# A minibinder against a ubiquitin-like domain from a Gemmatimonadaceae bacterium

The starting design is a 65-residue helical minibinder that lays its first two helices and the beginning of a third against a ubiquitin-like domain-containing protein from a Gemmatimonadaceae bacterium. The target sequence may be just one domain of that protein. All structures and binding outcomes here are computed predictions, not experimental measurements.

Target sequence: MPPFVTQLRTPAEAISLAPDGAQAITIRVQMLEAWDAVKVIAEPGTIVARVKAAALAVLAPDIPQPADVVTKLGGFEIRDESKSLAAAGVKDGSTLLLHVRRRQPLK

Starting design: SEEELRRLILEYVYKLSDQDMDFIMNKIFSGEMSLEKAYIALKLYFKLGMKIDFKKFIKDFMANN

Predicted starting complex, target first:
């Protein structure tokens, strides 16, 4: 019997950005505001921005400003999203965290 | 409600450092930490004034709860 506590969903099917037969890695992309995650299959040469866009199309298709979404690997923001997954240090089994950039109020 | 709990958790999580946010969200998304336990832990951490290491606090919280 499943627990009373809410369980976060992971879609059953992965999003593939890689051609059939390509050497690809599998990435789990989590989004804070969506409370959900997807798997993305991509070649290591794929740019971070493409993976982000593919994940957002499923996790937050109606997001008004996708440019405001930050991408983090291991707690560090990938500021240059034109980098390849490999250049950004993203490996098979890596998890990316997406969240909307929050503006701190002046103190 | 679950939606309200999610909202309350996010308000705390946005206040964390990048690495601490990553740490607790990975625990929640993996199922290691329930939403209720995450809320209680975050609420307590901020009540303590963030005096201790977040990762150590969460690990100790999970070990004792």
């Amino acid at each position: 019997m499943p627990p009373f506590v809410t369980q976060l969903r992971t879609p059953a099917e992965a999003i593939s950005l890689a051609p059939d037969g390509a050497q690809a890695i599998t990435i789990r992309v989590q989004m804070l505001e969506a409370w959900d995650a997807v798997k993305v299959i991509a070649e290591p040469g794929t740019i971070v921005a493409r993976v982000k866009a593919a994940a957002l199309a499923v996790l937050a298709p109606d997001i008004p400003q996708p440019a405001d979404v930050v991408t983090k690997l291991g707690g560090f923001e990938i500021r240059d999203e034109s980098k390849s997954l490999a250049a950004a240090g993203v490996k098979d089994g890596s998890t990316l965290l997406l969240h909307v950039r929050r503006r701190q109020p002046l103190k | 409600s679950e939606e309200e709990l999610r909202r309350l958790i996010l308000e705390y999580v946005y206040k964390l450092s990048d690495q601490d946010m990553d740490f607790i969200m990975n625990k929640i998304f993996s199922g290691e930490m329930s939403l209720e336990k995450a809320y209680i832990a975050l609420k307590l951490y901020f009540k303590l004034g963030m005096k201790i290491d977040f990762k150590k606090f969460i690990k100790d919280f999970m070990a004792n709860n």

On binder helix 1, Arg6, Ile9 and Leu10 rest against target Trp35, while Leu10, Val13 and Tyr14 cover target Leu32. Binder Tyr14 also lies against target Arg102 and hydrogen-bonds to target Glu33.

Helix 2 runs across the target's strands. Binder Asp18 forms a salt bridge with target Lys72, and binder Gln19 and Asp22 meet the target's Gly74–Phe76 loop. Binder Met21 sits on target Leu97 and His99, and binder Met25 on target Leu32 and Trp35. Further along, binder Asn26 hydrogen-bonds to target Gln30, and binder Phe29 touches target Leu8, Gln30, Trp35 and Asp36. From helix 3, binder Leu35 reaches target Thr6 and Trp35.

Each design makes one or two replacements in the binder and is compared with the parent sequence, meaning the best design up to that point.

## Helix 1 over target Leu32

The first design combines L10R and Q19D, and the calculation disfavors it. Binder Arg10 keeps the leucine's contact with target Leu32 but loses Trp35. In helix 2, Asp19 gives up target Phe76 and only grazes Gly74 and Gly75, and the binder shifts on the target. A charge beside a hydrophobic patch and a shorter reach to the loop could each contribute.

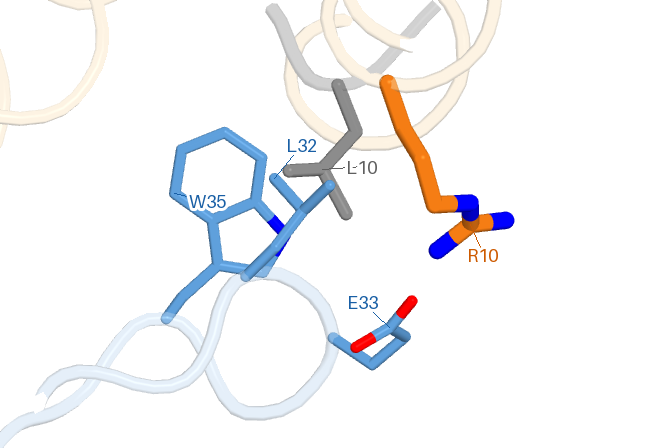
L10R beside target Leu32, Glu33 and Trp35, with the old side chain in gray, the new one in orange and target residues in blue. The close-ups each come from a single predicted structure, whose polar contacts are dashed; the text goes by what most predictions agree on, which may be fewer bonds.

With Y14E and L35I, computed binding goes down. The complex is no longer placed with confidence, so the new contacts are unknown. Glutamate would remove the ring lying on target Leu32 and Arg102 and bring a negative charge near target Glu33, while isoleucine reshapes the helix 3 side chain that meets target Thr6 and Trp35.

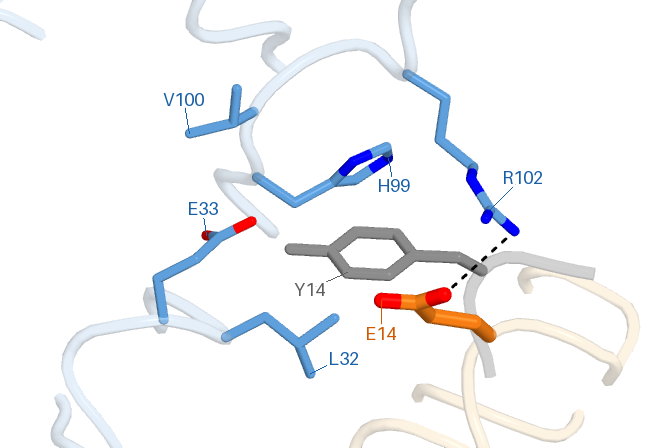
Y14E with target Leu32, Glu33, His99 and Arg102.

Pairing E2F with Y14R is predicted to be harmful, and yields no reliable pose. Binder Glu2 only brushes target Thr6 in the parent sequence, so it has little to lose. Since designs with either charge at position 14 are disfavored, the missing tyrosine is a plausible common cause, though neither tests it alone.

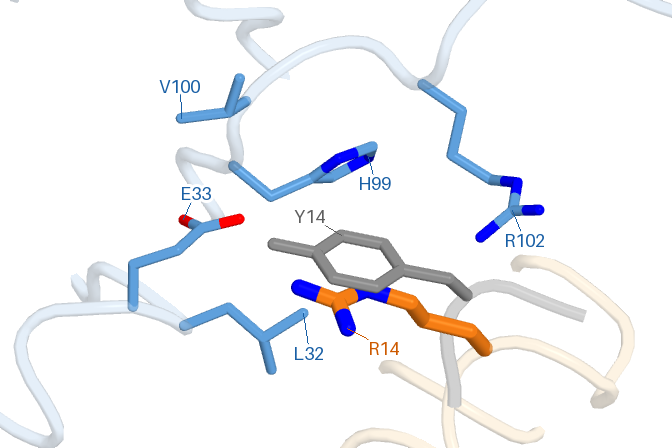
Y14R with target Leu32, Glu33, His99 and Arg102.

## The edges of the interface

The single replacement S30F is favored by the calculation. Binder Ser30, at the end of helix 2, has no lasting contact with the target, whereas Phe30 lies against target Arg28. An aromatic ring suits both the flat charged group and the hydrocarbon stem of arginine, and probably extends the interface this way. S30F joins the parent sequence.

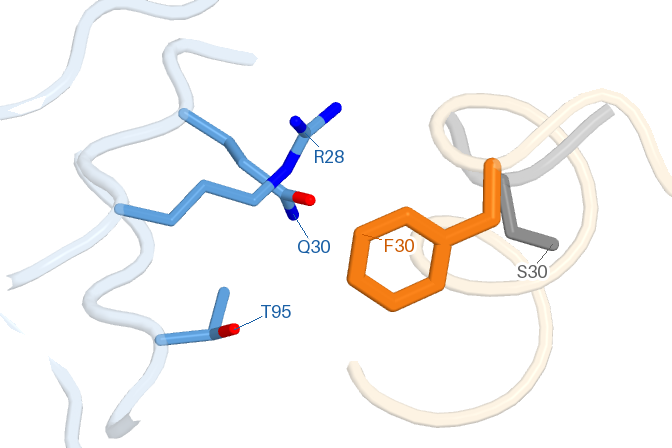
S30F with target Arg28, Gln30 and Thr95.

Computed binding falls sharply with Q19N and F30I. In the parent sequence, binder Gln19 hydrogen-bonds to the backbone of target Gly74 and rests on Phe76. Asparagine may be too short for this, and isoleucine lacks the flat face that Phe30 offers target Arg28. No dependable pose emerges to check either idea.

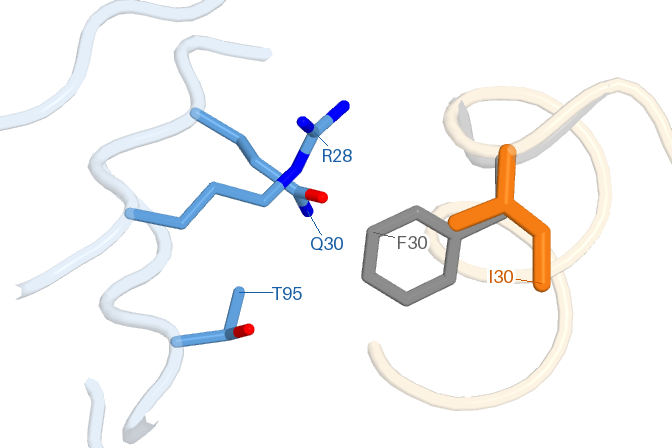
F30I, laid onto the parent sequence's pose, with target Arg28, Gln30 and Thr95.

E11D on its own is predicted to be harmless, with binding about unchanged. Neither acid makes steady contact with the target from this helix 1 position, although binder Asp18 adds some packing against target Lys72. The parent sequence keeps Glu11.

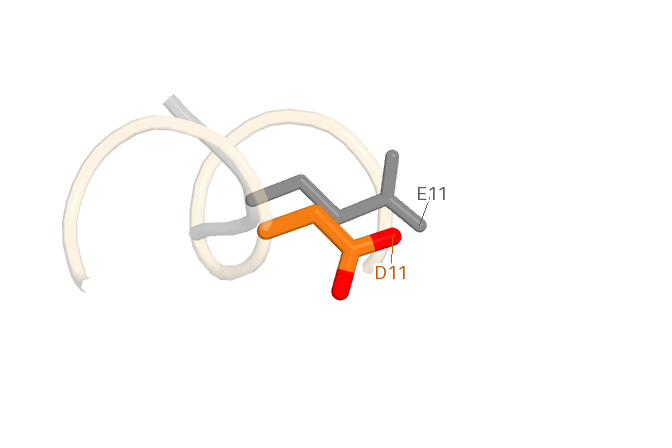
E11D, with no target residue near enough to be drawn.

## The adjoining faces of helices 1 and 2

The calculation disfavors Y14S together with Q19L. Binder Ser14 still touches target Arg102 but loses Leu32 and the hydrogen bond to Glu33. Binder Leu19 lies on target Gly75 and Phe76, yet its side chain cannot hydrogen-bond to Gly74. Binder Met21 also loses target Leu97. The remaining packing apparently does not make up for these losses.

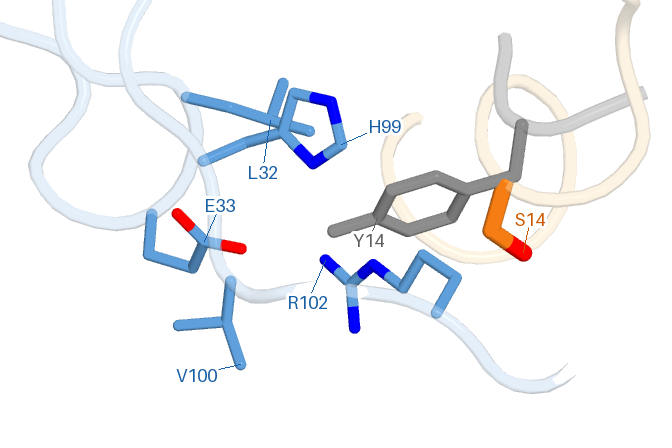
Y14S with target Leu32, Glu33, His99 and Arg102.

A design carrying Y14N and D18Y is strongly disfavored by the calculation, and its placement is uncertain. Asparagine can hydrogen-bond but has neither the reach nor the ring of binder Tyr14. Tyrosine at 18 removes the charge that pairs with target Lys72, so the two positions may both suffer.

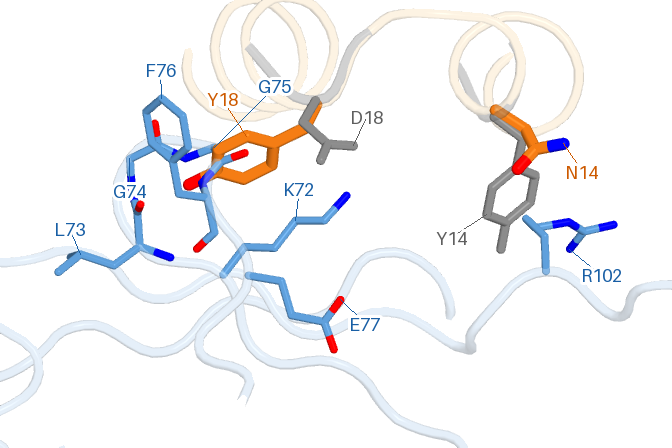
Y14N and D18Y, laid onto the parent sequence's pose, with target Lys72, the Gly74–Phe76 loop and Arg102.

L10F with I28V is predicted to be very harmful. Binder Leu10 sits against target Leu32 and Trp35, where a phenylalanine may be too bulky. Valine trims a helix 2 residue that only skims target Leu8 and Trp35, but that might also support the binder's fold. Without a trustworthy pose, both explanations are tentative.

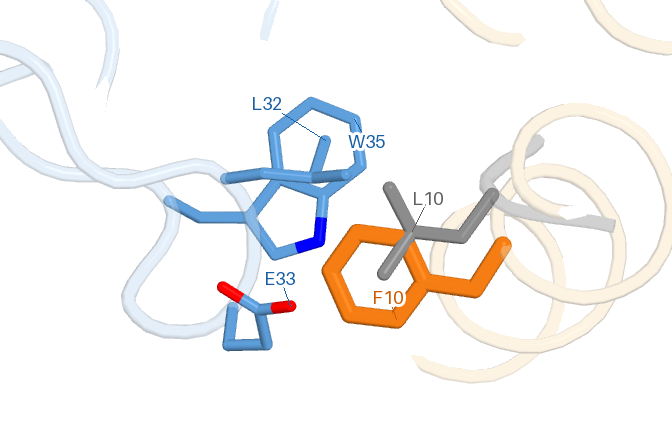
L10F with target Leu32, Glu33 and Trp35.

## The start of helix 1 and helix 3

Computed binding goes up with E2L and R6K. Binder Glu2 has no steady partner in the parent sequence, while Leu2 meets target Phe4. Binder Lys6 lies on target Trp35 as the arginine does, both offering a long stem and a positive charge to the ring. The added hydrophobic contact is an appealing explanation, but the replacements are not tested separately. Both are carried forward.

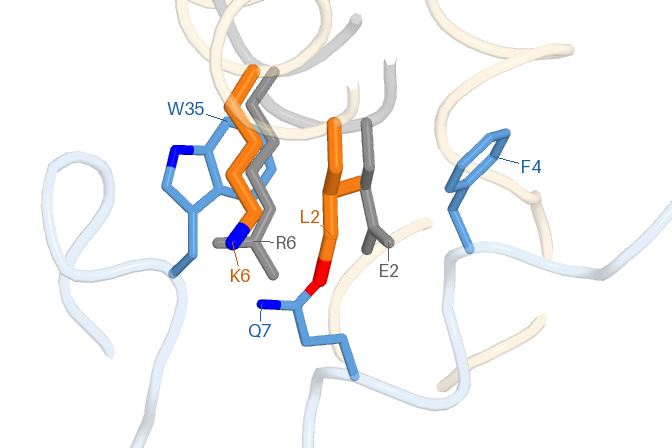
R6K and E2L with target Phe4, Gln7 and Trp35.

D18V and L35I together bring a large drop in computed binding. Binder Val18 touches target Lys72 and Gly75 but cannot form the salt bridge. Binder Ile35 keeps target Trp35 and adds Leu8. Elsewhere, binder Asp22 loses its packing on target Gly74 and Gly75, and binder Phe29 loses a backbone hydrogen bond to target Arg28. The disturbance thus appears to spread along helix 2.

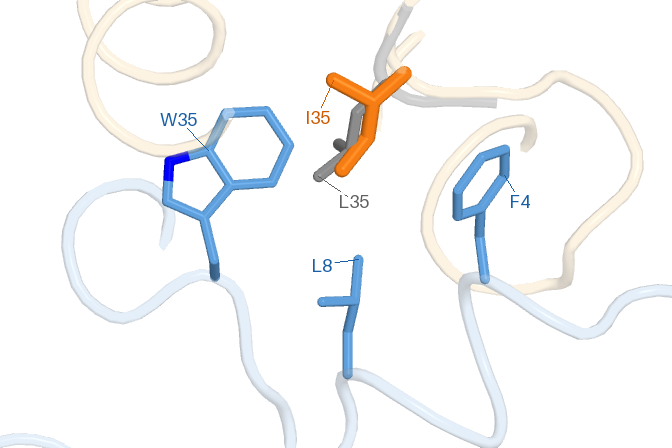
L35I with target Phe4, Leu8 and Trp35.

## The helices across the central patch

The calculation strongly disfavors D18Q with M21A and settles on no reliable arrangement. Glutamine is polar but lacks the charge that complements target Lys72. Alanine removes most of the binder side chain covering target Leu97 and His99, probably leaving a gap.

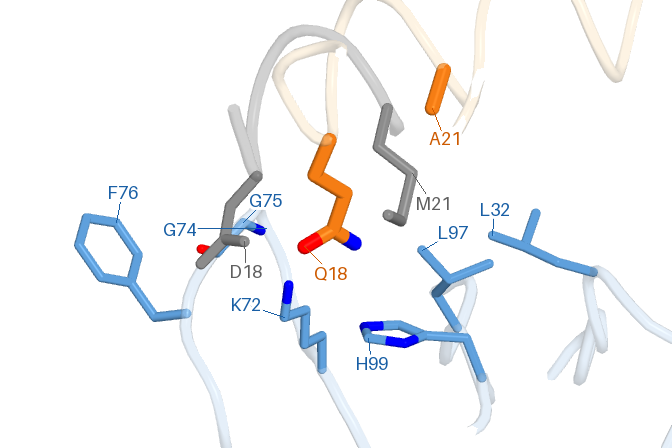
D18Q and M21A with target Lys72, Leu97 and His99.

For L10M and M25R, computed binding also goes down steeply, with no credible pose. Binder Leu10 and Met25 both contact target Leu32 and Trp35. Methionine at 10 is a modest change, though a longer side chain. Arginine at 25 would put a charge in the middle of this hydrophobic patch, which seems the likelier difficulty.

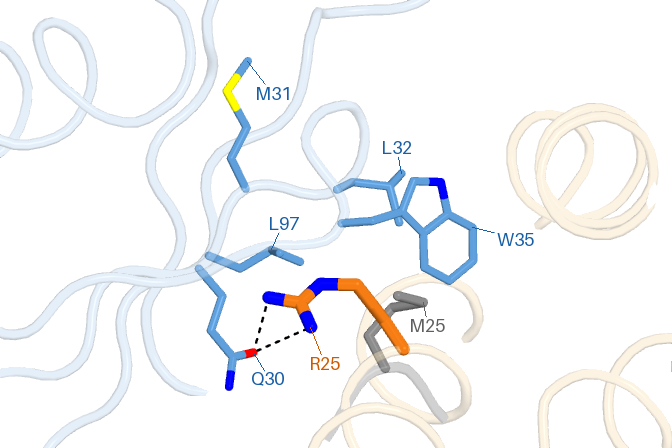
M25R with target Gln30, Leu32, Trp35 and Leu97.

F29L plus F30T is predicted to be harmful. Binder Leu29 keeps target Trp35 and Asp36 but loses Leu8, Gln30 and the backbone hydrogen bond to Arg28, and binder Thr30 finds no steady partner. The binder moves: Asp18 gains target Gly75 and Ile28 gains target Trp35, while Asp22 loses its packing on the glycines and Asn26 its hydrogen bond to target Gln30. The neighboring rings may help hold helix 2 in position.

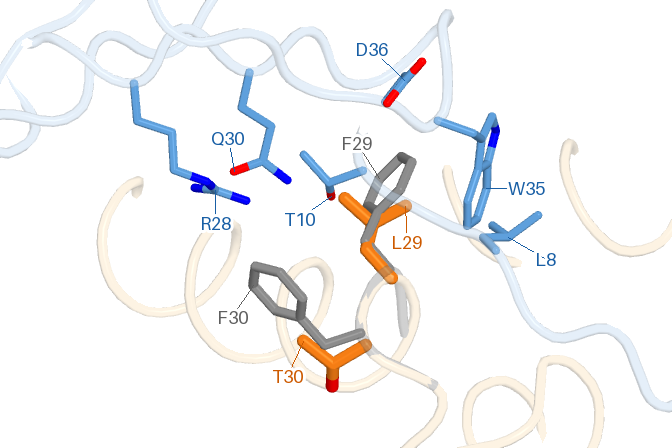
F29L and F30T, with the old binder laid onto the new pose, beside target Leu8, Arg28, Gln30, Trp35 and Asp36.

Combining Q19T and M21W is heavily disfavored by the calculation, and the pose is uncertain. Threonine may not reach the backbone of target Gly74, and a rigid tryptophan may not fit where flexible binder Met21 lies on target Leu97 and His99. Designs with a much smaller and a much larger residue at 21 both fare poorly, though each carries another replacement.

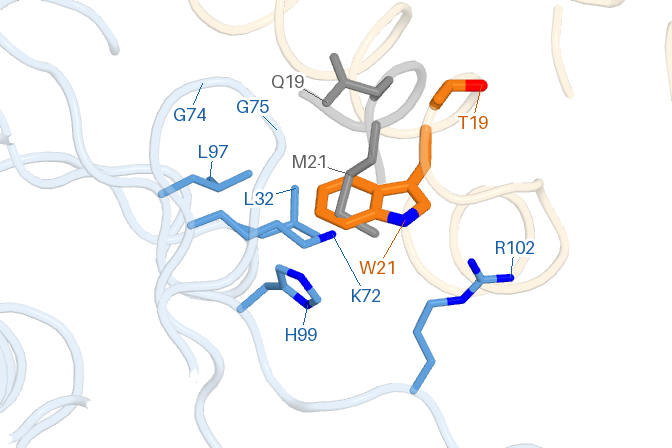
M21W and Q19T with target Gly74, Gly75, Leu97 and His99.

## Around target Arg102, Trp35 and the glycine loop

With L10A and E11D, computed binding rises sharply. Binder Ala10 only grazes target Leu32, Trp35 and Arg102, giving up the leucine's packing. Binder Asp11, however, now forms a salt bridge with target Arg102. Binder Tyr14 adds packing on target His99 and hydrogen bonds to both His99 and the backbone of Val100.

E11D alone leaves computed binding about the same in an earlier parent sequence, which suggests that alanine lets helix 1 settle so that Asp11 and Tyr14 reach their partners. This fits the disfavored designs with larger residues at 10, but L10A is never tested alone. Both replacements enter the parent sequence.

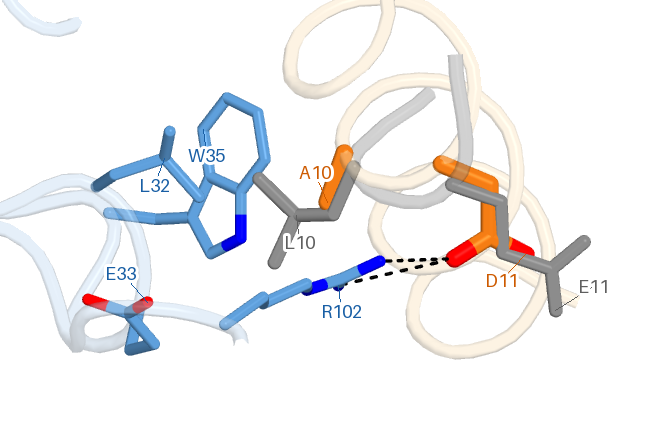
L10A and E11D with target Leu32, Glu33, Trp35 and Arg102.

Q19I with F29W is predicted to do substantial harm. Binder Ile19 touches target Gly75 and Phe76 without the hydrogen bond to Gly74. Binder Trp29 gains target Arg9 and Ala37 but loses Met31, Leu32 and the backbone hydrogen bond to Arg28. Binder Leu35 picks up target Leu8, while Tyr14 loses target His99 and Val100. The larger ring may unseat the binder, although the lost bond at 19 could matter as well.

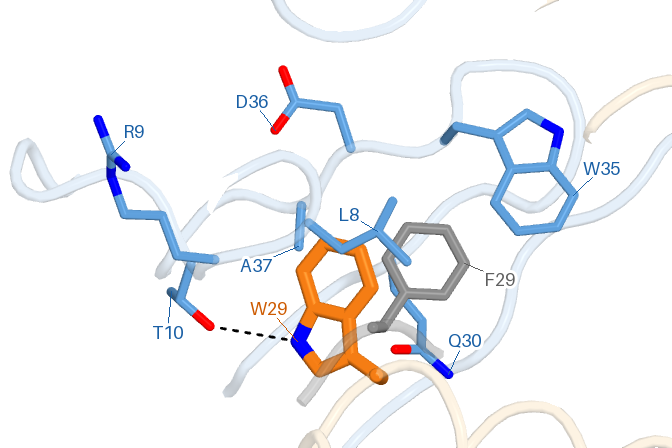
F29W with target Leu8, Arg9, Gln30, Trp35, Asp36 and Ala37.

Y14V alone sends computed binding far down. Binder Val14 scarcely reaches target Leu32, and loses the tyrosine's packing on His99 and Arg102 and its hydrogen bonds to Glu33, His99 and Val100. Binder Asp11 also loses its salt bridge, and binder Phe29 its contact with target Leu32. Together with the other designs changed at 14, this suggests that the site needs both a ring and a polar tip.

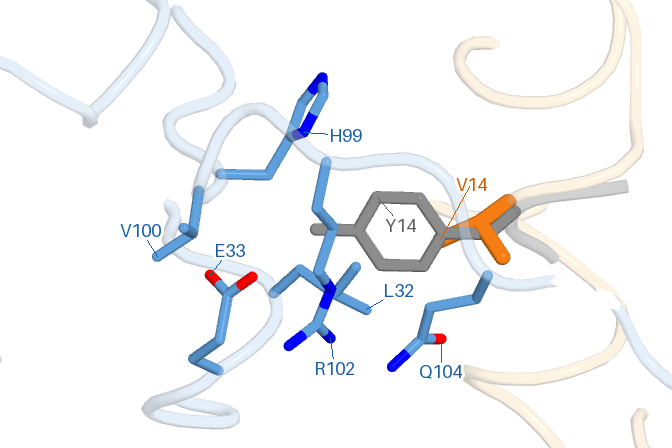
Y14V with target Leu32, Glu33, His99, Val100 and Arg102.

The calculation strongly disfavors D22Y with G31Y. Binder Tyr22 stays on target Gly74 and Gly75, adds Leu97, and trades a hydrogen bond to the backbone of Gly75 for one to that of Thr95. In the binder's loop, Gly31 only brushes target Arg9, whereas Tyr31 reaches target Pro3 and Leu8. Binder Asp18 gains packing on target Lys72, but Gln19 loses its bond to target Gly74. The contacts alone do not explain so large a drop; lost bonds to the target loop or strain from replacing a loop glycine may contribute.

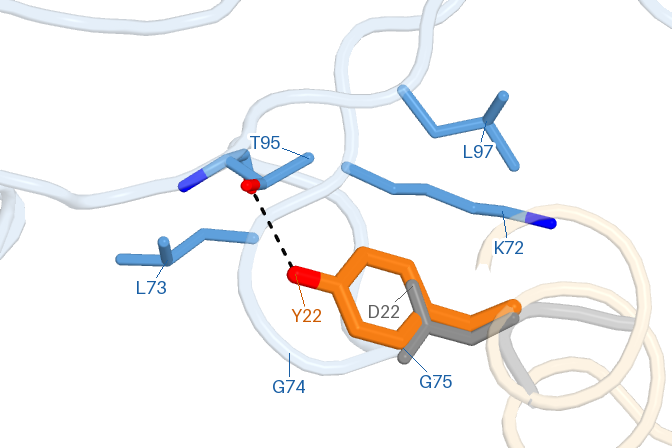
D22Y with target Lys72, Gly74, Gly75, Thr95 and Leu97.

## What the predictions favor at this site

The best design carries E2L, R6K, L10A, E11D and S30F. Its predicted binding is far better than that of the starting design, and its interface is modelled with confidence.

Final design: SLEELKRLIADYVYKLSDQDMDFIMNKIFFGEMSLEKAYIALKLYFKLGMKIDFKKFIKDFMANN

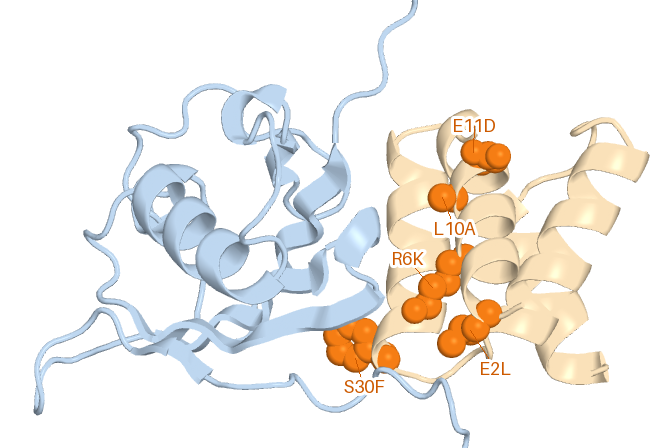
The whole final complex, with the target in pale blue, the binder in pale orange and side chains that differ from the start as orange spheres.

The predictions favor hydrophobic cover for target Leu32, Trp35 and Leu97, supplied by binder Ile9, Met21, Met25, Ile28, Phe29 and Leu35, with Lys6 lying along the tryptophan. At the edges, they favor an aromatic ring at binder position 30 against target Arg28. Leucine at 2, introduced with Lys6, adds a contact near the target's N-terminus, at Thr6 in the final model.

Around this core, the preferred contacts are polar and specific. Tyrosine at binder position 14 has the clearest support, linking target Glu33, His99 and Val100. It is predicted to work best with a small residue at 10 and aspartate at 11, facing target Arg102. On helix 2, the favored designs keep Asp18 for target Lys72, Gln19 and Asp22 for the backbone of the target's glycine loop, and Asn26 for target Gln30.

The calculations argue against replacing binder Tyr14. From paired replacements, and so less firmly, they also argue against bulk at 10, a charge at 25, a change of size at 21 or 29, and the loss of the charge at 18 or the hydrogen bonds at 19 and 22. Extra hydrophobic contact is not predicted to help in designs that give up these polar links.